# Designing an antibody Fv against NrdH-redoxin

The starting design is an antibody Fv modelled against NrdH-redoxin from Bacillaceae.

Starting design: VH: EVQLQQSGAELVKPGASVKLSCTASGFTLTDYWVHWVKQRPEKGLEWIGRIPVKGGWVKYDPKFQDKATITADTSSNTAYLQLSSLTSEDTAVYYCAGGNDTGFKYWGQGTTLTVSS VL: DIQMTQSPASLSASVGETVTITCRASGNVDYDVAWYQQKQGKSPQLLVYNTDELADGVPSRFSGSGSGTQYSLKINSLQPEDFGSYYCQHAFYLPVTFGGGTKLEIK

Target: MDKEITLYGSDSCIYCSRAKEWLEKHQLEFIYKDISDETNMKEFDGYNVFGVPLAVIENKETNEVTMLNGFSPNKYEKEFL

Computed backbone of the complex, before any changes:
Amino acid sequence: MDKEITLYGSDSCIYCSRAKEWLEKHQLEFIYKDISDETNMKEFDGYNVFGVPLAVIENKETNEVTMLNGFSPNKYEKEFL
Amino acid sequence: EVQLQQSGAELVKPGASVKLSCTASGFTLTDYWVHWVKQRPEKGLEWIGRIPVKGGWVKYDPKFQDKATITADTSSNTAYLQLSSLTSEDTAVYYCAGGNDTGFKYWGQGTTLTVSS
Amino acid sequence: DIQMTQSPASLSASVGETVTITCRASGNVDYDVAWYQQKQGKSPQLLVYNTDELADGVPSRFSGSGSGTQYSLKINSLQPEDFGSYYCQHAFYLPVTFGGGTKLEIK
């Protein structure tokens, strides 16, 4: 079942780098959106969440959206594995 | 290595304004987002808002939106909290805190504000 | 806004005892819960983030757990330096909110 993963982050954020590396290691496809870009920042701001990284996961069959704020291996394992 | 140094205690009269400062040093483990937190003994910890030091948008808890103004000066690596129209309800310790994960790893030492006639 | 209901508000315990402090969220916080210790006259210090991850330098006698809307901080074998105040916090949707605190006192 295919879900679309969008990861909002910044190159200067270590947890964002760890989240990106974790997804790549587990061969999960994702769209990376760097919030240094003004358009991405405005999209991110609209979610009204604590900070980065933010993983936005859309189920393409149901249109349900799940969000993971921050990064930890445990949090990502529970969602993706 | 990140340190947050806050300005000293303030004693002010009702109706005045005050501007508190928080200077960061020990640069750059991650994106540096500064949050402000109010503490009164009977109300515990209350989040006021945040400012990304590198960017322009500020978010506030709605209950502070007409009381607080958060700004930053990137050249001095300093964030500011301005509080206006002070009342006795504003008497508190104010902390700046740093983090862009789900917890505040770095805290300033706190600034005591006393509003008294 | 999501509220964090923390209990108990105060707790007396002896060195060597095990205590548990709980927080209930009024809405979805999706595992984004942190715990802080605050000594009198000092700033808060992070103990646990992401529900169960210990911050650097925090002794292993501290542990966090939870899921859904129910979260806990457990302190095994209390030490003299553990007495103080404890706060939970969620950090998912803004505004960030804290629990009301638990004052842990020596019996």
């Amino acid at each position: 079942m295919d879900k679309e993963i969008t990861l909002y982050g910044s190159d200067s954020c270590i947890y964002c780098s760890r989240a990106k590396e974790w997804l790549e290691k587990h061969q999960l496809e994702f769209i990376y959106k760097d919030i240094s870009d003004e358009t991405n920042m405005k999209e991110f701001d609209g979610y009204n969440v604590f900070g980065v990284p933010l993983a936005v996961i859309e189920n393409k069959e149901t249109n349900e959206v799940t969000m993971l704020n921050g990064f930890s291996p445990n949090k990502y394992e529970k969602e993706f594995l | 290595e990140v340190q947050l140094q806050q300005s000293g205690a303030e004693l002010v009269k009702p109706g005045a304004s005050v501007k508190l400062s928080c200077t960061a040093s020990g640069f750059t483990l991650t994106d540096y987002w500064v949050h402000w937190v109010k503490q009164r003994p009977e109300k515990g910890l209350e989040w006021i808002g945040r400012i990304p030091v590198k960017g322009g948008w500020v978010k506030y808890d709605p209950k502070f939106q007409d009381k607080a103004t958060i700004t930053a000066d990137t050249s001095s690596n300093t964030a500011y909290l301005q509080l206006s129209s002070l009342t006795s309800e504003d008497t508190a310790v104010y902390y700046c805190a740093g983090g862009n994960d789900t917890g505040f790893k770095y805290w300033g030492q706190g600034t005591t504000l006393t509003v008294s006639s | 806004d999501i509220q964090m209901t923390q209990s108990p508000a105060s707790l007396s315990a002896s060195v060597g005892e095990t205590v548990t402090i709980t927080c209930r969220a009024s809405g979805n916080v999706d595992y984004d819960v942190a715990w802080y210790q605050q000594k009198q006259g000092k700033s808060p210090q992070l103990l646990v983030y992401n529900t169960d991850e210990l911050a650097d330098g925090v002794p292993s006698r501290f542990s966090g757990s939870g899921s859904g809307t129910q979260y806990s901080l457990k302190i095994n074998s209390l030490q003299p330096e553990d007495f103080g105040s404890y706060y939970c916090q969620h950090a998912f949707y803004l505004p960030v909110t804290f629990g009301g605190g638990t004052k842990l006192e020596i019996k």

H: and L: mark the binder's heavy and light chains, each numbered sequentially; unprefixed residues are the target's.

Both chains close around a target loop, with H:His35, H:Phe104, L:Ala91, L:Leu94 and L:Val96 surrounding Phe50. H:Trp33 and H:Trp57 meet a hydrophobic patch including Ile35, Met41 and Phe44, while salt bridges join H:Lys59 to Asp45 and L:Asp32 to Lys75.

All structures and outcomes here come from computer prediction, with no laboratory measurement behind them. Each trial modifies the parent, the best design so far, and its replacements carry forward only if it improves on that parent.

## Trial 1

Problem: H:Pro52, in CDR-H2, has no stable contact with the target. What does H:p.Pro52Phe do?

Solution: Predicted affinity increases, and this becomes the parent. The new ring rests against Ile35 and Met41, probably burying more of the hydrophobic patch. Elsewhere, L:Tyr49 gains a hydrogen bond to Tyr15.

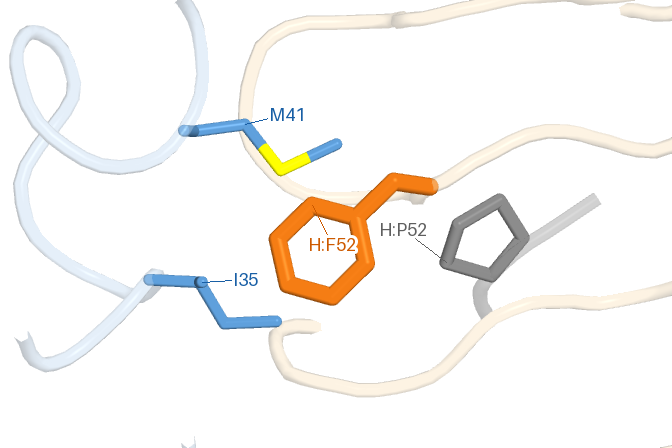
H:p.Pro52Phe, with the old side chain in gray, the new in orange, and target residues Ile35 and Met41 in blue. Each close-up shows one of several predicted models, with close polar atoms joined by dashes; only those that persist from model to model count as bonds in the text.

## Trial 2

Problem: H:His35 in CDR-H1 touches Phe50, while H:Asp101 and H:Thr102 in CDR-H3 touch Tyr15 and Gly70, respectively. How does H:p.His35Asp/H:p.Asp101Thr/H:p.Thr102Ile fare?

Solution: Predicted affinity is about the same, so the parent stays. H:Thr101 still meets Tyr15, while H:Asp35 and H:Ile102 only graze Phe50. New packing by H:Arg50 against Phe50 may compensate.

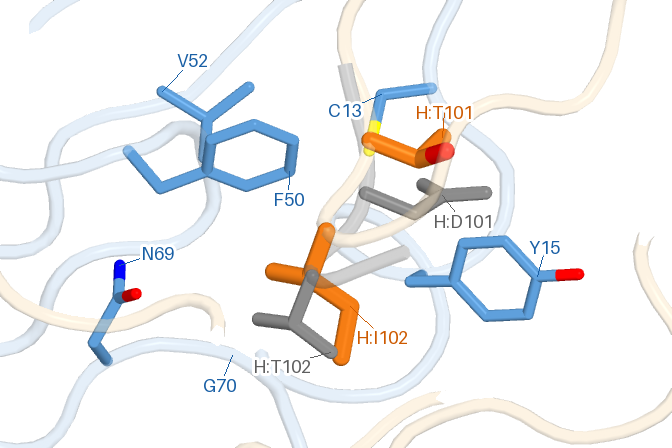
H:p.Asp101Thr/H:p.Thr102Ile with Tyr15, Phe50 and Gly70.

## Trial 3

Problem: H:Phe104 in CDR-H3 and L:Val96 in CDR-L3 flank Phe50, and L:Tyr93 lies against Val49 and Met67. What follows from H:p.Phe104Val/L:p.Tyr93Leu/L:p.Val96Ile?

Solution: Predicted binding hardly changes. H:Val104 and L:Ile96 keep contact with Phe50, suggesting its pocket accepts some hydrophobic variation. L:Leu93 merely brushes the target, so the tyrosine seems dispensable.

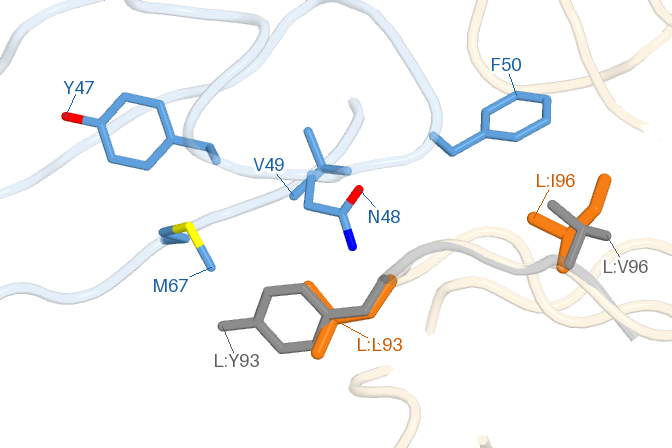
L:p.Tyr93Leu/L:p.Val96Ile with Val49, Phe50 and Met67.

## Trial 4

Problem: H:Trp57 in CDR-H2 lies along helix residues Met41, Lys42 and Asp45; H:Asp101 touches Tyr15; L:Ala91 in CDR-L3 touches Phe50 and hydrogen-bonds to Asn69 through its backbone. What about H:p.Trp57Tyr/H:p.Asp101Asn/L:p.Ala91Leu?

Solution: Predicted affinity holds level. H:Asn101 shifts to Val52, but H:Tyr57 and L:Leu91 preserve their predecessors' contacts, which probably explains the tolerance.

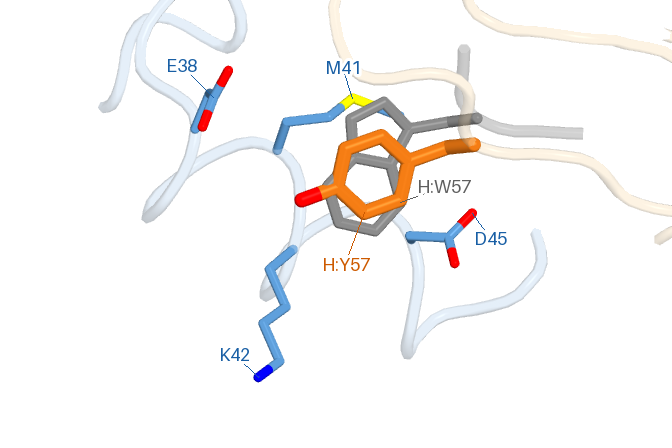
H:p.Trp57Tyr with Glu38, Met41, Lys42 and Asp45.

## Trial 5

Problem: H:Phe104 touches Phe50, framework residue L:Tyr49 hydrogen-bonds to Tyr15, and L:Leu94 in CDR-L3 nestles against Asn48, Val49 and Phe50. What does H:p.Phe104Met/L:p.Tyr49Pro/L:p.Leu94Asp do?

Solution: The variant is predicted to bind more weakly and is dropped. H:Met104 still touches Phe50, L:Pro49 meets Tyr15 without a hydrogen bond, and L:Asp94 keeps a backbone bond to Asn48 but loses its packing. Either light-chain loss could contribute.

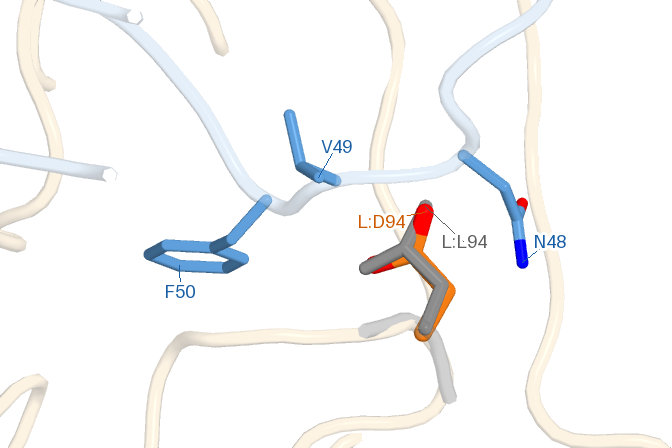
L:p.Leu94Asp with Asn48, Val49 and Phe50.

## Trial 6

Problem: H:Asp101 sits against the aromatic Tyr15. What happens with H:p.Asp101Phe alone?

Solution: By the model, binding is about as likely as before, so aspartate stays. Phenylalanine also meets Tyr15, suggesting this contact depends little on side-chain chemistry.

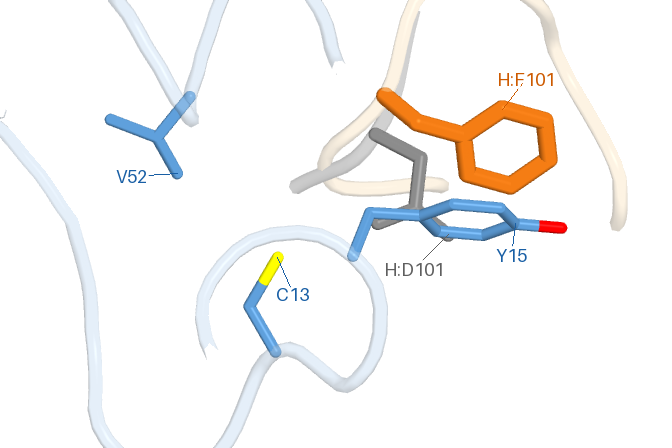
H:p.Asp101Phe with Cys13, Tyr15 and Val52.

## Trial 7

Problem: L:Phe92 in CDR-L3 leans on Asn69 and shares a backbone hydrogen bond with Phe50. How does L:p.Phe92Val compare?

Solution: Predicted affinity is essentially unchanged. Valine gives up the Asn69 packing but keeps the backbone bond, so the ring appears to add little.

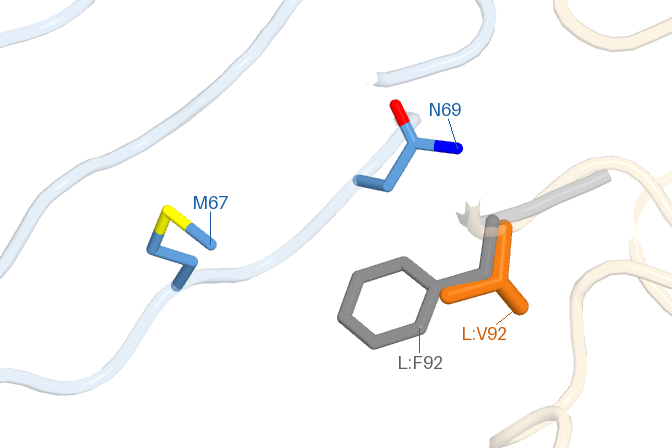
L:p.Phe92Val with Met67 and Asn69.

## Trial 8

Problem: H:Gly55 in CDR-H2 makes no lasting contact, H:Asp101 touches Tyr15, and L:Val96 touches Phe50. What comes of H:p.Gly55Leu/H:p.Asp101Phe/L:p.Val96Leu?

Solution: This design is predicted to bind more tightly and becomes the parent. H:Leu55 reaches Ser36 and Met41, H:Phe101 and L:Leu96 keep the existing partners, and H:Trp57 gains a hydrogen bond to Asp45. Extra burial around Met41 is a plausible cause, but only the H:101 replacement has been tested alone, with little effect, so the credit remains unassigned.

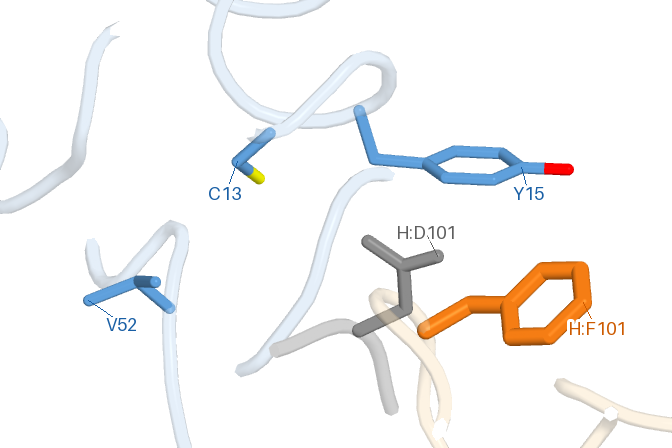
H:p.Asp101Phe with Cys13, Tyr15 and Val52.

## Trial 9

Problem: L:Leu94 presses against Asn48 and Val49, its backbone hydrogen-bonded to Asn48. What does L:p.Leu94Asp do by itself?

Solution: Predicted affinity falls sharply. The backbone bonding survives, but the packing disappears. A carboxylate is probably costly beside this largely hydrophobic loop.

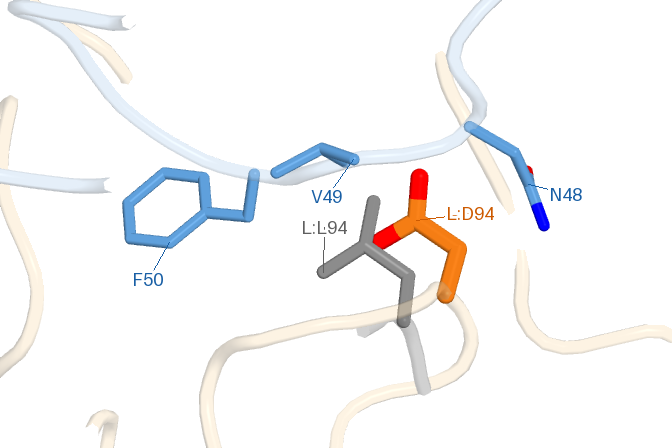
L:p.Leu94Asp with Asn48, Val49 and Phe50.

## Trial 10

Problem: H:Phe52 covers Ile35 and Met41. How does H:p.Phe52Arg fare?

Solution: The variant is much less likely to bind, by the model. Arginine reaches the same residues, but its charge probably suits them poorly. Nearby, H:Leu55 loses Ser36, and H:Trp57 loses its hydrogen bond to Asp45.

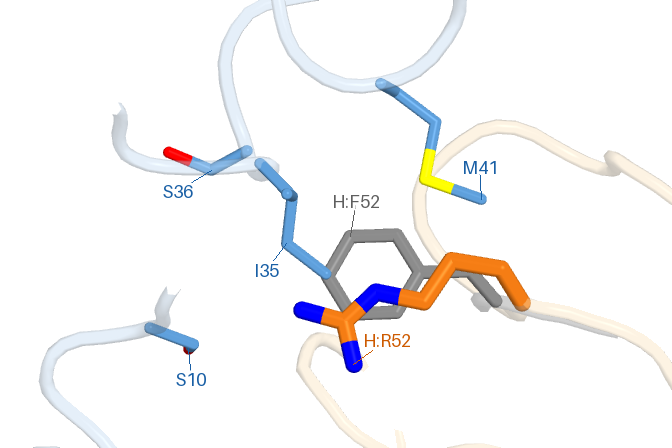
H:p.Phe52Arg with Ile35, Ser36 and Met41.

## Trial 11

Problem: H:Trp33 in CDR-H1 covers Ile35, Met41 and Phe44; H:Trp57 follows the helix from Glu38 to Asp45; L:Asp32 in CDR-L1 bonds with Asn69 and Lys75. What about H:p.Trp33Asn/H:p.Trp57Leu/L:p.Asp32Met?

Solution: Predicted affinity decreases greatly. H:Asn33 makes no stable contact, H:Leu57 reaches only Met41 and Asp45, and L:Met32 touches Asn69 and Gly70 without polar bonds. Lost aromatic surface and the lost salt bridge may both matter.

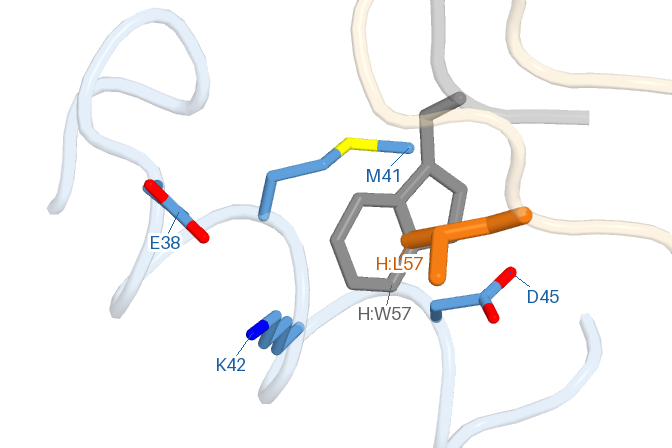
H:p.Trp57Leu with Glu38, Met41, Lys42 and Asp45.

## Trial 12

Problem: H:Leu55 meets Ser36 and Met41, H:Phe101 meets Tyr15, and L:Leu96 meets Phe50. What follows from H:p.Leu55Ala/H:p.Phe101Leu/L:p.Leu96Phe?

Solution: The design is predicted to bind far more weakly. H:Leu101 and L:Phe96 keep their partners, but H:Ala55 falls short of the target, and H:Trp33 and H:Phe52 lose Met41. Uncovering Met41 or crowding Phe50 could be responsible.

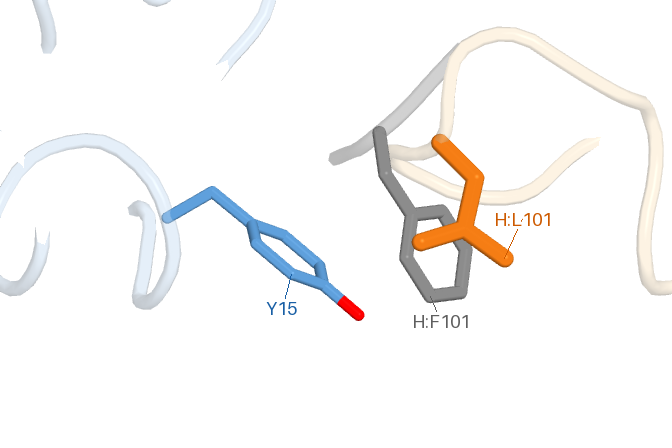
H:p.Phe101Leu with Tyr15.

## Trial 13

Problem: L:Phe92 now touches Val49 and Asn69, alongside its backbone bond with Phe50. What does L:p.Phe92Leu change?

Solution: Predicted affinity barely moves. Leucine retains the bond and the Asn69 contact. As with valine, the backbone seems to matter more than the side chain.

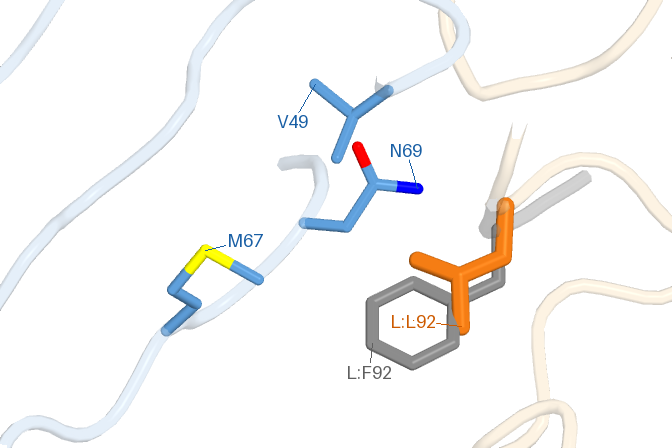
L:p.Phe92Leu with Val49, Met67 and Asn69.

## Trial 14

Problem: H:Leu55 touches Ser36 and Met41, L:Asp30 in CDR-L1 forms a salt bridge with Lys75, and L:Tyr49 hydrogen-bonds to Tyr15. How does H:p.Leu55Val/L:p.Asp30Ser/L:p.Tyr49Ser compare?

Solution: Predicted affinity falls. H:Val55 only skims Ser36, L:Ser30 loses Lys75 and grazes Met67, and L:Ser49 has no consistent partner. Each smaller side chain may contribute, but their effects cannot be separated.

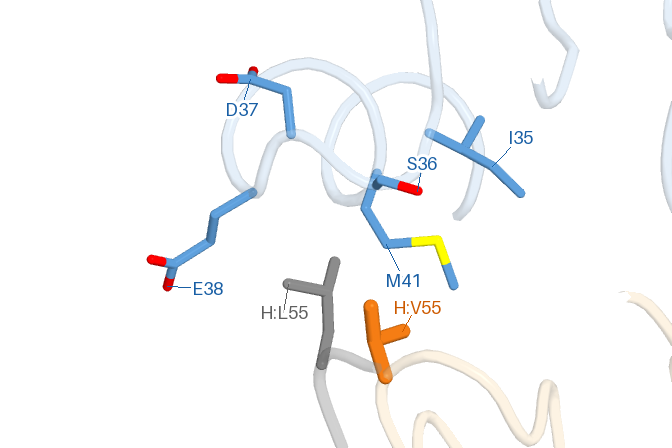
H:p.Leu55Val with Ser36, Glu38 and Met41.

## Trial 15

Problem: H:Lys59 in CDR-H2 forms a salt bridge with Asp45 and hydrogen-bonds to that residue's backbone and to Asn48. What happens with H:p.Lys59His?

Solution: By the model, the variant is far less likely to bind. Histidine touches and hydrogen-bonds to Asp45 but loses the salt bridge and Asn48. Shorter and mostly uncharged, it probably cannot reproduce lysine's network.

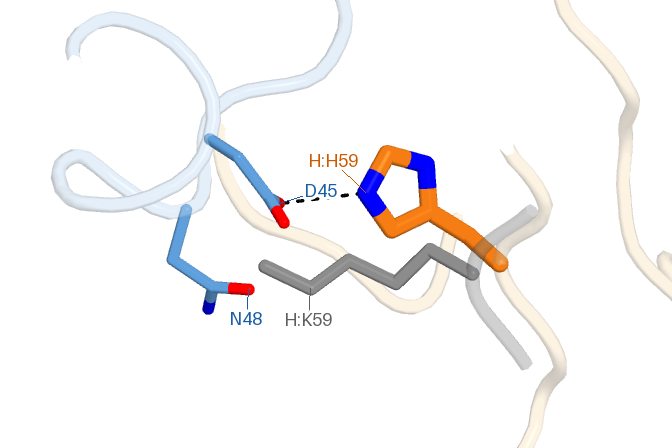
H:p.Lys59His with Asp45 and Asn48.

## Trial 16

Problem: H:Phe52 covers Ile35 and Met41, L:Asp32 bonds with Asn69 and Lys75, and L:Leu96 touches Phe50. What comes of H:p.Phe52Ser/L:p.Asp32Tyr/L:p.Leu96Glu?

Solution: Predicted affinity decreases steeply. The complex cannot be modelled reliably, so the new contacts are unknown. Lost packing, a lost salt bridge and a charge beside Phe50 are all possible causes.

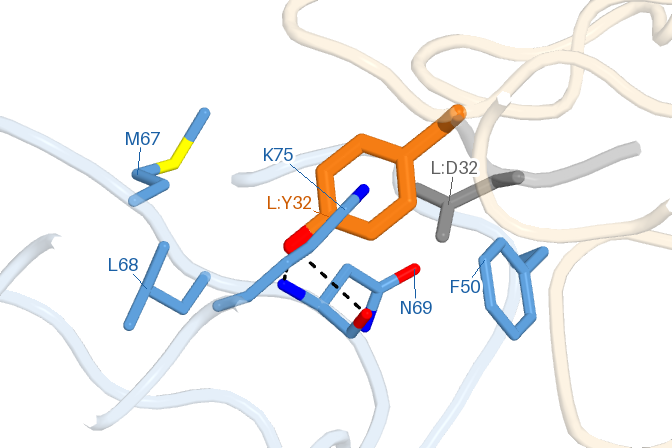
L:p.Asp32Tyr with Phe50, Asn69 and Lys75.

## Trial 17

Problem: L:Asn50 in CDR-L2 brushes Phe71 and Ser72, while L:Ala91, backbone-bonded to Asn69, joins L:Leu96 against Phe50. What does L:p.Asn50Lys/L:p.Ala91Ile/L:p.Leu96Tyr do?

Solution: This variant is predicted to bind much more weakly, and its placement is too uncertain to reveal contacts. Bulkier side chains might overfill the Phe50 pocket, or the lysine might repel Lys75.

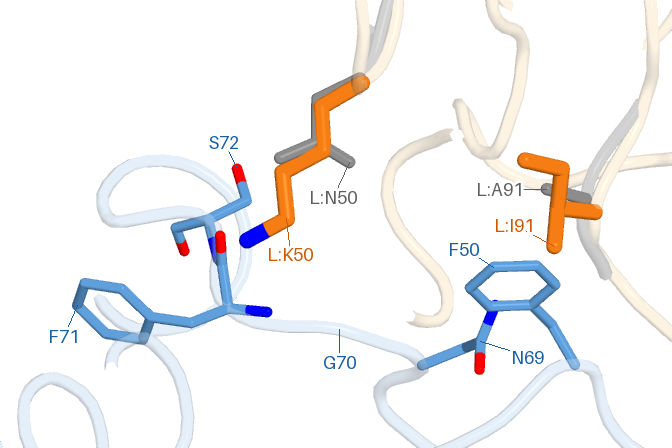
L:p.Asn50Lys/L:p.Ala91Ile laid onto the parent's pose, with Phe50, Asn69, Phe71 and Ser72.

## Trial 18

Problem: H:Phe101 rests against Tyr15. How does H:p.Phe101Trp fare?

Solution: Predicted affinity stays about level, and the parent is kept. Tryptophan reaches Gly70 and Phe71 as well as Tyr15, while L:Asp30 loses its salt bridge with Lys75. These changes may cancel, or the position may simply be permissive.

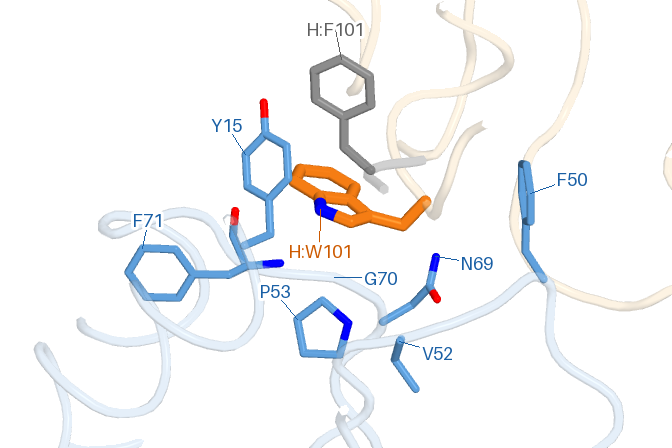
H:p.Phe101Trp with Tyr15, Gly70 and Phe71.

## What the target wants

The best design comes from trial 8, carries H:p.Pro52Phe/H:p.Gly55Leu/H:p.Asp101Phe/L:p.Val96Leu, and is predicted to bind far more tightly than the start, with a confidently modelled interface.

Final design: VH: EVQLQQSGAELVKPGASVKLSCTASGFTLTDYWVHWVKQRPEKGLEWIGRIFVKLGWVKYDPKFQDKATITADTSSNTAYLQLSSLTSEDTAVYYCAGGNFTGFKYWGQGTTLTVSS VL: DIQMTQSPASLSASVGETVTITCRASGNVDYDVAWYQQKQGKSPQLLVYNTDELADGVPSRFSGSGSGTQYSLKINSLQPEDFGSYYCQHAFYLPLTFGGGTKLEIK

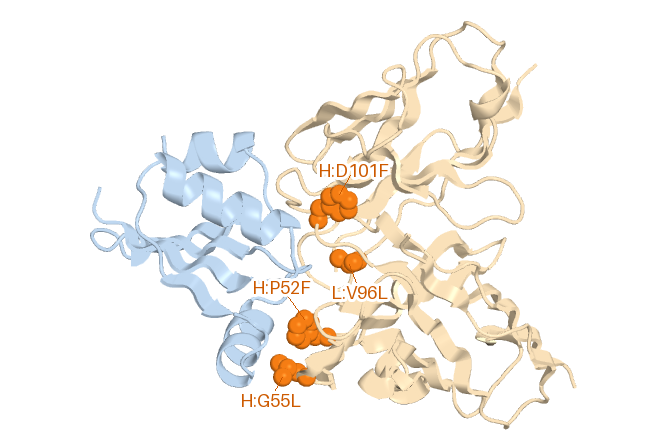
The final complex, with the target pale blue, the binder pale orange, and side chains differing from the start as orange spheres.

The predictions favor hydrophobic cover over Ile35, Met41 and Phe44. H:Phe52 has direct support from single replacements; the case for H:Trp33, H:Leu55 and an aromatic residue at H:57 rests on contacts and combined trials.

Around the loop from Asn48 to Phe50, they favor L:Leu94 and a nonpolar pocket. Valine, isoleucine and leucine all fit at L:96, whereas aromatic or acidic residues there appear only in combinations with much weaker predicted binding.

Among polar contacts, they favor H:Lys59 against Asp45 and Asn48 and, less certainly, aspartates at L:30 and L:32 facing Lys75. H:101 and L:92 tolerate variety. The clearest things to avoid, by the model, are arginine at H:52, aspartate at L:94 and histidine at H:59, which suggests keeping charge off the hydrophobic patches and preserving it where it has a partner.